# Designing a minibinder for an Mtc1 family protein

The target is an Mtc1 family protein from Actinomycetota.

Target sequence: MAWEWRFEKADGTTTEPSQDPGDFGTQGDAESWIGEIWGELLDEGVDQVTLLEDGREIYGPMSLHSALDE

Starting binder sequence: SLRNLIERIAQSREKLFIVIFRTRRALAELGVLSKTLQNIVANARSETLSLYDEGKTDEAAESLMSFFEKVFAKLSDDNRKKIMKIIRRNA

Co-folded model of the target and the binder:
């Protein structure tokens, strides 16, 4: 079972950040990783992420931009 | 009410994760994410999502409610309003 993030621009097009970790063995590991690295992803131009399990969309897009701006 | 918002959020693992993620980030941006709050966030994320994954949706909702009570106890009124907006947007 492979858990991974798809990294996206705001319009939904895929981007390829240098920090891409490949896949994770559990959903919790993927979620922990994004909770630590989101700022570096923003710096590389990633606007949002979608969680996949074996290529299937589980949830997203989740914006990496500040929630305080709304 | 806060309880109604929390119960809606607990309907989905995605909503549970995202609201905690955005709350942690907001606390950091507001300059109030102490070590104590970092631990509270980490413990709440683990507990709440584990309860949800076990099918214990009511207990996951109570875990998230407890999390926000702990967070709000440490915030000014102005910062509580900002966190409430995040909760509402993610419910």
């Amino acid at each position: 079972m492979a858990w991974e993030w798809r990294f996206e621009k705001a319009d939904g097009t895929t981007t390829e950040p240098s920090q891409d970790p490949g896949d994770f063995g559990t959903q919790g590991d993927a979620e922990s990783w994004i909770g630590e690295i989101w700022g570096e992803l923003l710096d590389e131009g990633v606007d949002q992420v979608t969680l996949l399990e074996d290529g299937r969309e589980i949830y997203g897009p989740m914006s990496l931009h500040s929630a305080l701006d709304e | 009410s806060l309880r109604n918002l929390i119960e809606r959020i607990a309907q989905s693992r995605e909503k549970l994760f995202i609201v905690i993620f955005r709350t942690r980030r907001a606390l950091a941006e507001l300059g109030v994410l102490s070590k104590t709050l970092q631990n509270i966030v980490a413990n709440a994320r683990s507990e709440t999502l584990s309860l949800y994954d076990e099918g214990k949706t009511d207990e996951a909702a109570e875990s998230l409610m407890s999390f926000f009570e702990k967070v709000f106890a440490k915030l000014s009124d102005d910062n509580r309003k900002k966190i409430m907006k995040i909760i509402r947007r993610n419910a």

All structures and outcomes here are computed predictions, and none has been confirmed by experiment.

## Round 1

Problem: What do E14K, R22E and R24Q do together on the binder's helix 2?

Solution: Predicted binding is greatly improved, and this design becomes the parent, the basis for further replacements. Q24 hydrogen-bonds to the backbone of target G35, where R24 had no stable partner. Positions 14 and 22 still touch target Y59 and A67, respectively, although E22 sits near the like-charged target E70. The new bond may help, but no single replacement can take the credit.

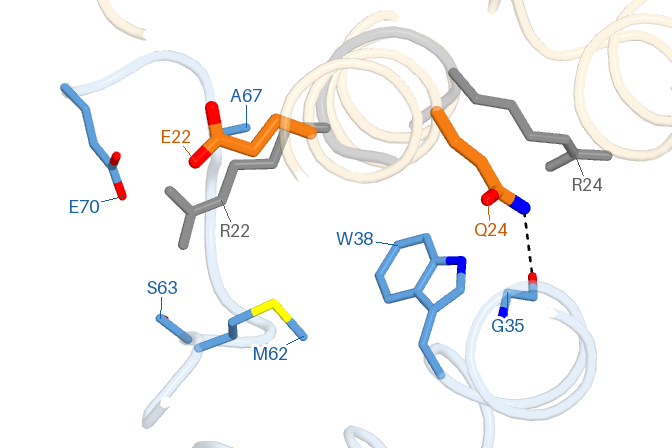
R22E and R24Q near target G35, A67 and E70, with old side chains gray, new ones orange and target residues blue. Each close-up shows one of several predicted models, with close polar atoms joined by dashes; the text counts only contacts that most of the models share.

## Round 2

Problem: How does R45Q, on the binder's helix 3, fare?

Solution: Predicted binding is reduced, so the parent stays. R45 only grazes target E31, S32 and G35, whereas Q45 hydrogen-bonds to the E31 backbone. The contacts alone do not explain the loss.

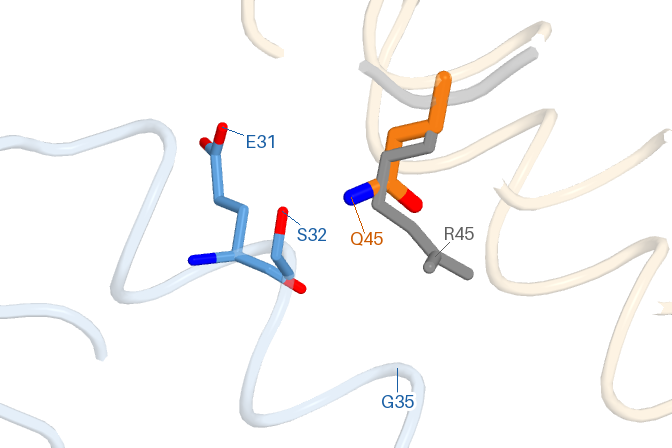
R45Q beside target E31, S32 and G35.

## Round 3

Problem: What follows from A26W on helix 2?

Solution: The variant is a much poorer predicted binder and is dropped. Both side chains rest on target L68, but with tryptophan, binder E22 loses target A67 and binder E29 loses its hydrogen bond to target S66. The large ring probably crowds this end of the interface.

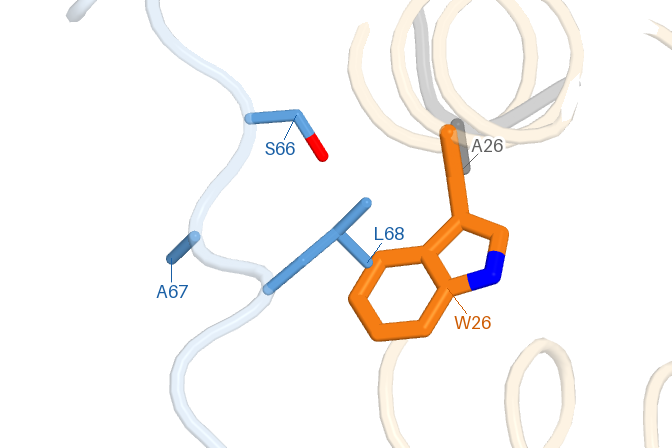
A26W with target S66, A67 and L68.

## Round 4

Problem: What is the effect of R25Q on helix 2?

Solution: Predicted binding is essentially unchanged, and R25 stays. Like arginine, glutamine lies against target W38 and hydrogen-bonds to the loop backbone at target S63 and H65; it also bonds to the L64 backbone. Donating hydrogen bonds seems to matter more here than carrying a charge.

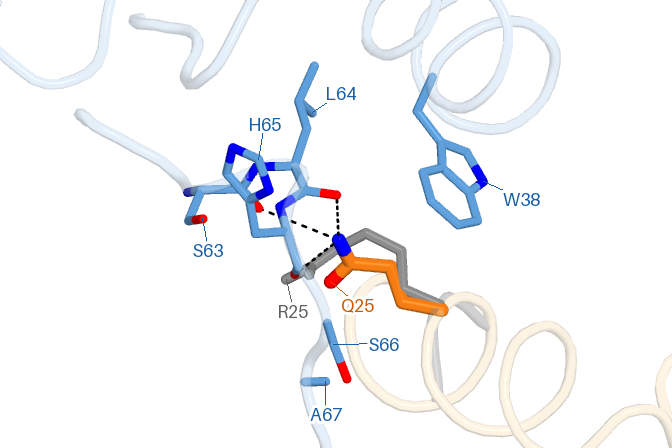
R25Q beside target W38, S63, L64 and H65.

## Round 5

Problem: What happens with F17L on helix 2?

Solution: Predicted binding is sharply reduced, so F17 remains. Its ring nestles among target E31, I34, Y59 and M62. The smaller, branched leucine may fit this largely nonpolar patch badly, but the variant cannot be placed reliably on the target.

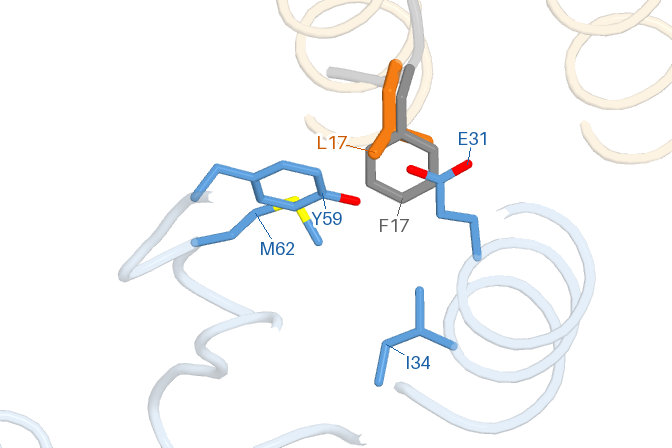
F17L among target E31, I34, Y59 and M62.

## Round 6

Problem: How do F17I and E22I on helix 2 combine with I86W on helix 5?

Solution: They give a far poorer predicted binder, and none is kept. In the parent, F17 occupies its nonpolar patch, E22 meets target A67, and I86 just brushes that alanine. The variant has no trustworthy modelled arrangement, and this round cannot apportion the blame.

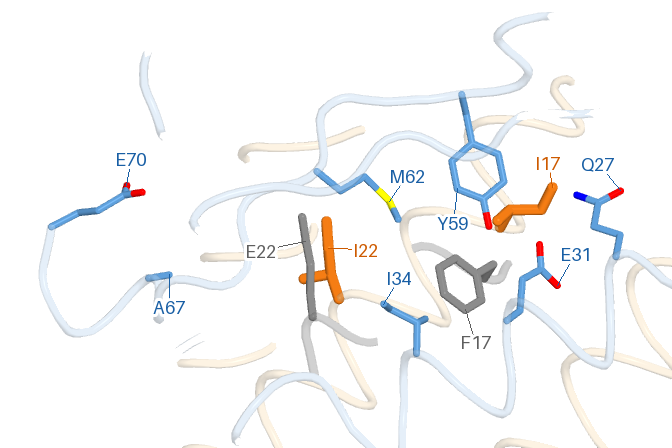
F17I and E22I with target E31, I34, Y59, M62, A67 and E70.

## Round 7

Problem: What does E29A do on helix 2?

Solution: Predicted binding is improved, and A29 joins the parent. Glutamate hydrogen-bonded to target S66 and leaned on target L68, while alanine hardly reaches either. Binder I86 now settles against target A67. Shedding a negative charge near an acidic target may outweigh the lost bond.

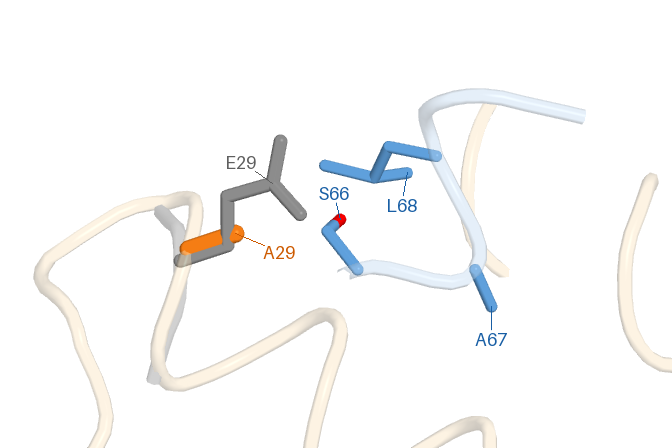
E29A near target S66, A67 and L68.

## Round 8

Problem: How does F17M compare with the parent?

Solution: Predicted binding is about the same, and F17 is retained. Methionine keeps the contact with target E31 but loses I34, Y59 and M62, so the contacts do not account for the tolerance. Its flexible, unbranched chain may adapt where leucine cannot.

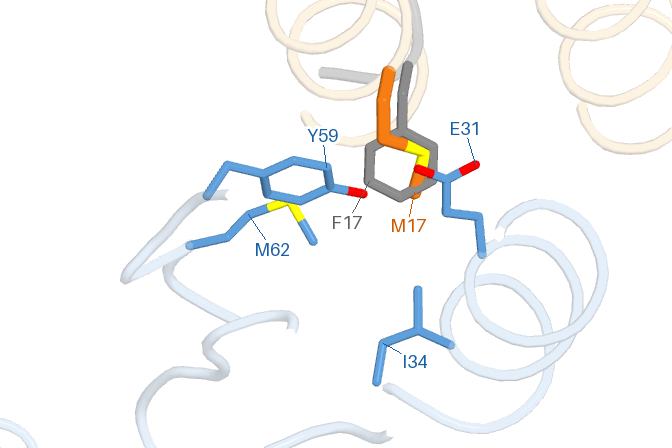
F17M among target E31, I34, Y59 and M62.

## Round 9

Problem: What comes of E22Q on helix 2?

Solution: This is a poorer predicted binder, so E22 stays. The two side chains are similar in shape, and both touch target A67. Nothing in the contacts shows why the charged one is preferred.

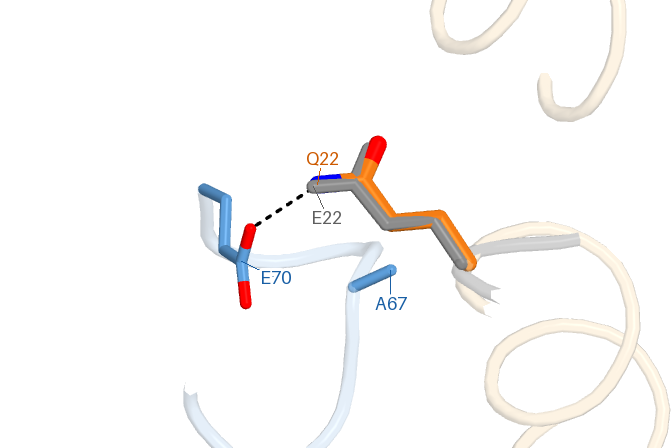
E22Q beside target A67 and E70.

## Round 10

Problem: What does F17I do by itself?

Solution: Predicted binding is greatly reduced, and the parent stands. Isoleucine reaches target E31 and Y59 but not I34 or M62, and binder F21 loses target I34 and G35. Since methionine also sheds contacts yet is tolerated, the likelier fault is branching, which isoleucine shares with leucine.

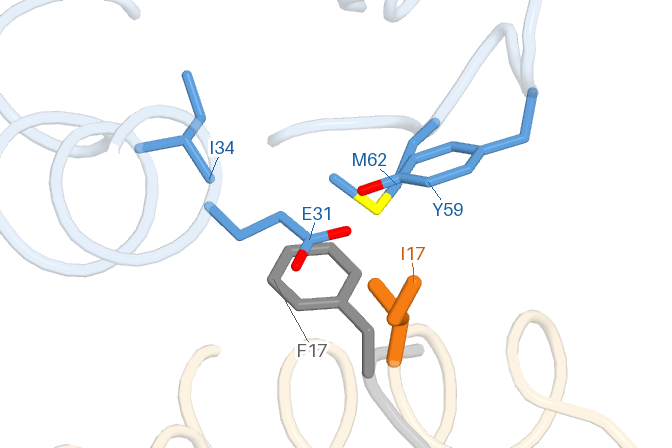
F17I among target E31, I34, Y59 and M62.

## Round 11

Problem: What follows from I18W on helix 2?

Solution: The variant is a better predicted binder and becomes the parent. Isoleucine only skimmed target M62, whereas tryptophan spreads over target Y59, G60 and M62. Its broad ring probably covers surface where the target's strand runs into a loop.

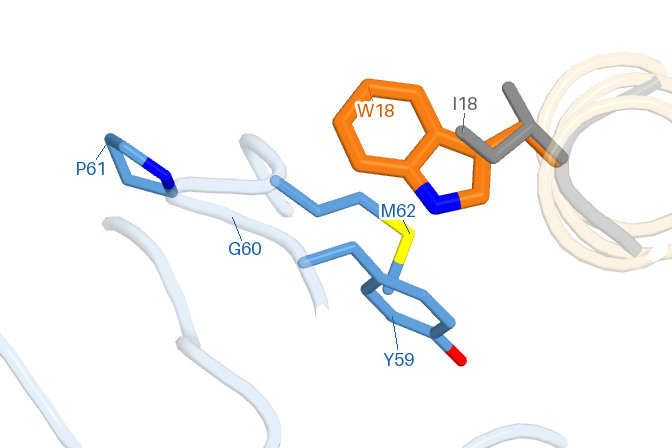
I18W with target Y59, G60, P61 and M62.

## Round 12

Problem: How does R25Y fare?

Solution: Predicted binding is strongly reduced, so R25 is kept. Arginine rests on target W38 and L64 and hydrogen-bonds to the backbone of target S63, L64 and H65. The variant's placement is uncertain, but a rigid ring with one hydroxyl presumably cannot follow this loop as arginine and glutamine do.

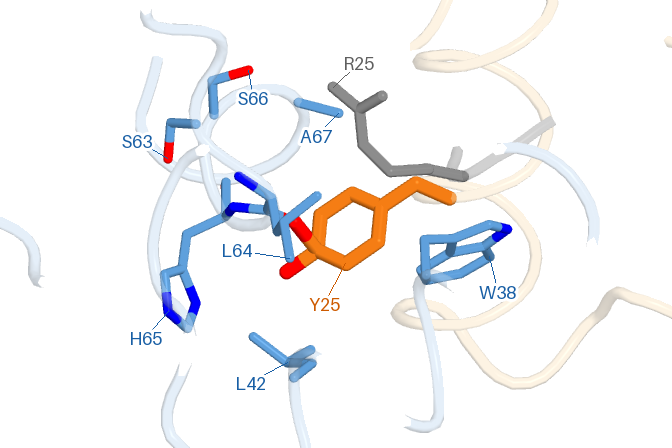
R25Y beside target W38, S63, L64 and H65.

## Round 13

Problem: What is the effect of W18L?

Solution: Leucine makes a poorer predicted binder, and W18 remains. Contact with target M62 survives, but Y59 and G60 are lost, supporting the idea that this surface favors a broad side chain.

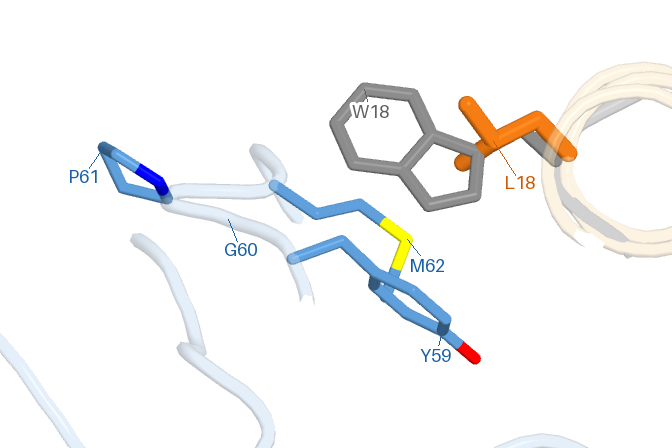
W18L with target Y59, G60, P61 and M62.

## Round 14

Problem: What happens with R13Y on helix 2?

Solution: Predicted binding is much reduced, and R13 stays. Tyrosine still touches target Q27, but a neutral hydrogen bond takes the place of arginine's salt bridge to target E31. The charge pairing appears to be what counts.

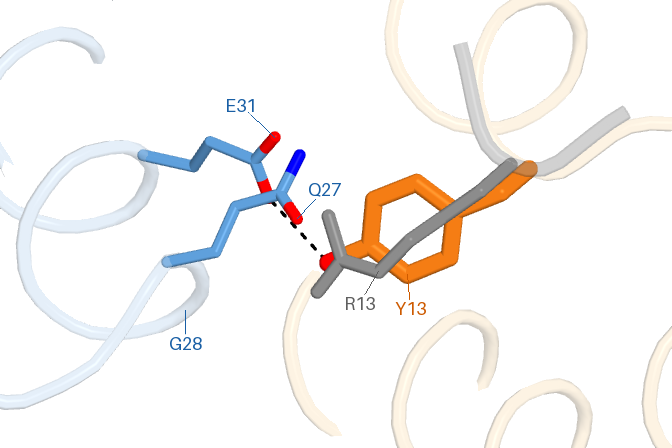
R13Y near target Q27, G28 and E31.

## Round 15

Problem: What does F21W do on helix 2?

Solution: It yields a far poorer predicted binder and is discarded. F21 sits between the target's helix (I34, G35, W38) and loop (M62, L64). Tryptophan keeps these partners except G35, while binder I86 loses target A67. The bigger ring may shift the binder out of a snug fit.

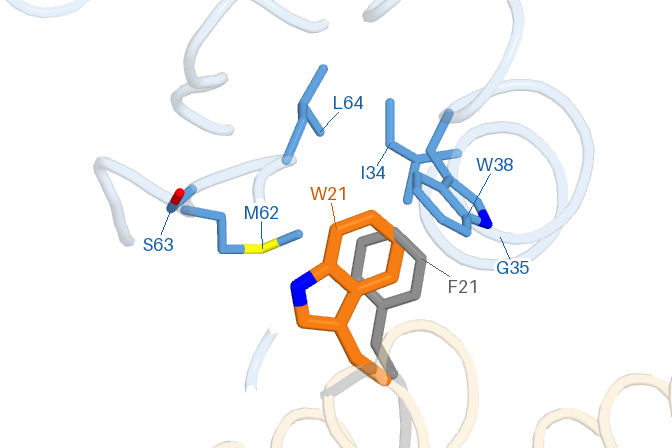
F21W among target I34, G35, W38, M62 and L64.

## Round 16

Problem: How does R45Q fare in a parent that now carries A29 and W18?

Solution: Predicted binding is roughly unchanged, and R45 is retained. Here arginine forms a salt bridge with target E36, which glutamine trades for a hydrogen bond to the backbone of target E31. The contrast with round 2 suggests that the effect depends on the rest of the design.

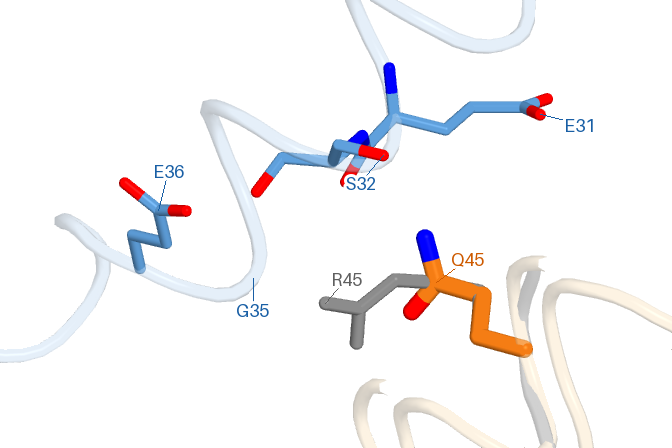
R45Q beside target E31, S32, G35 and E36.

## Round 17

Problem: What comes of W18R?

Solution: Predicted binding is reduced, so W18 stays. Arginine loses target Y59 and G60 and scarcely reaches M62, and binder F21 loses target G35. A slender, charged chain seems a poor substitute for a wide ring on this surface.

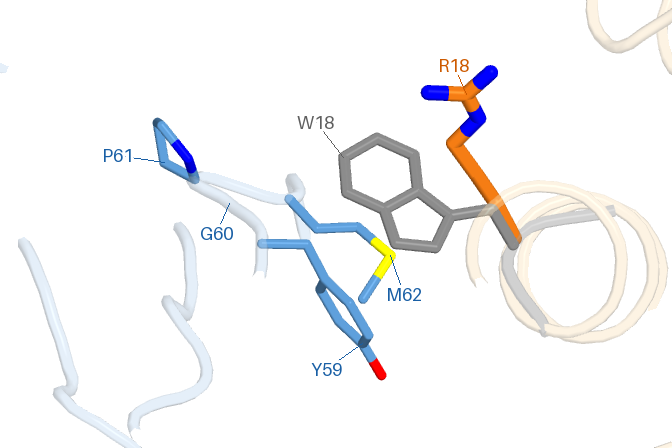
W18R with target Y59, G60, P61 and M62.

## What this target wants from a binder

The best design carries E14K, I18W, R22E, R24Q and E29A and is a far better predicted binder than the start.

Final binder sequence: SLRNLIERIAQSRKKLFWVIFETQRALAALGVLSKTLQNIVANARSETLSLYDEGKTDEAAESLMSFFEKVFAKLSDDNRKKIMKIIRRNA

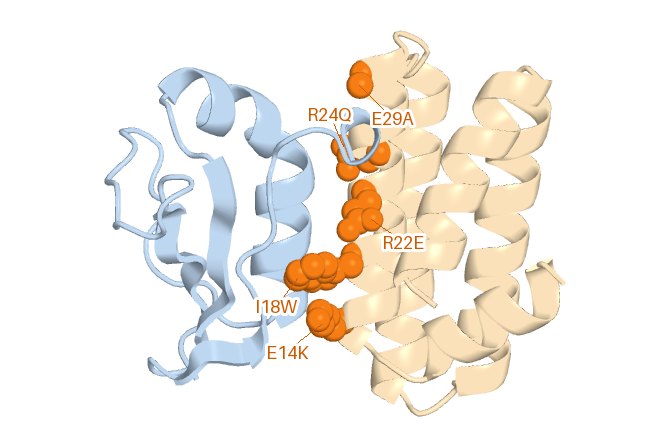
The final complex, with the target pale blue, the binder pale orange and side chains that differ from the start as orange spheres.

The predictions favor an interface carried by the binder's helix 2, with an aromatic center: F17 and F21 against target I34 and M62, and W18 across target Y59, G60 and M62. Methionine is tolerated at 17. On either side, they favor a positive charge at binder position 13 for target E31, and a flexible hydrogen-bond donor at 25, arginine or glutamine, for the target's loop backbone. Alanine suits binder positions 26 and 29, and glutamate is preferred to glutamine at 22. Binder K14 and Q24 are supported only as part of a group, while R45 helps in one parent and makes little difference in another.

In the binder, the predictions argue against leucine or isoleucine at 17, tryptophan at 21 or 26, tyrosine at 13 or 25, and narrower side chains at 18.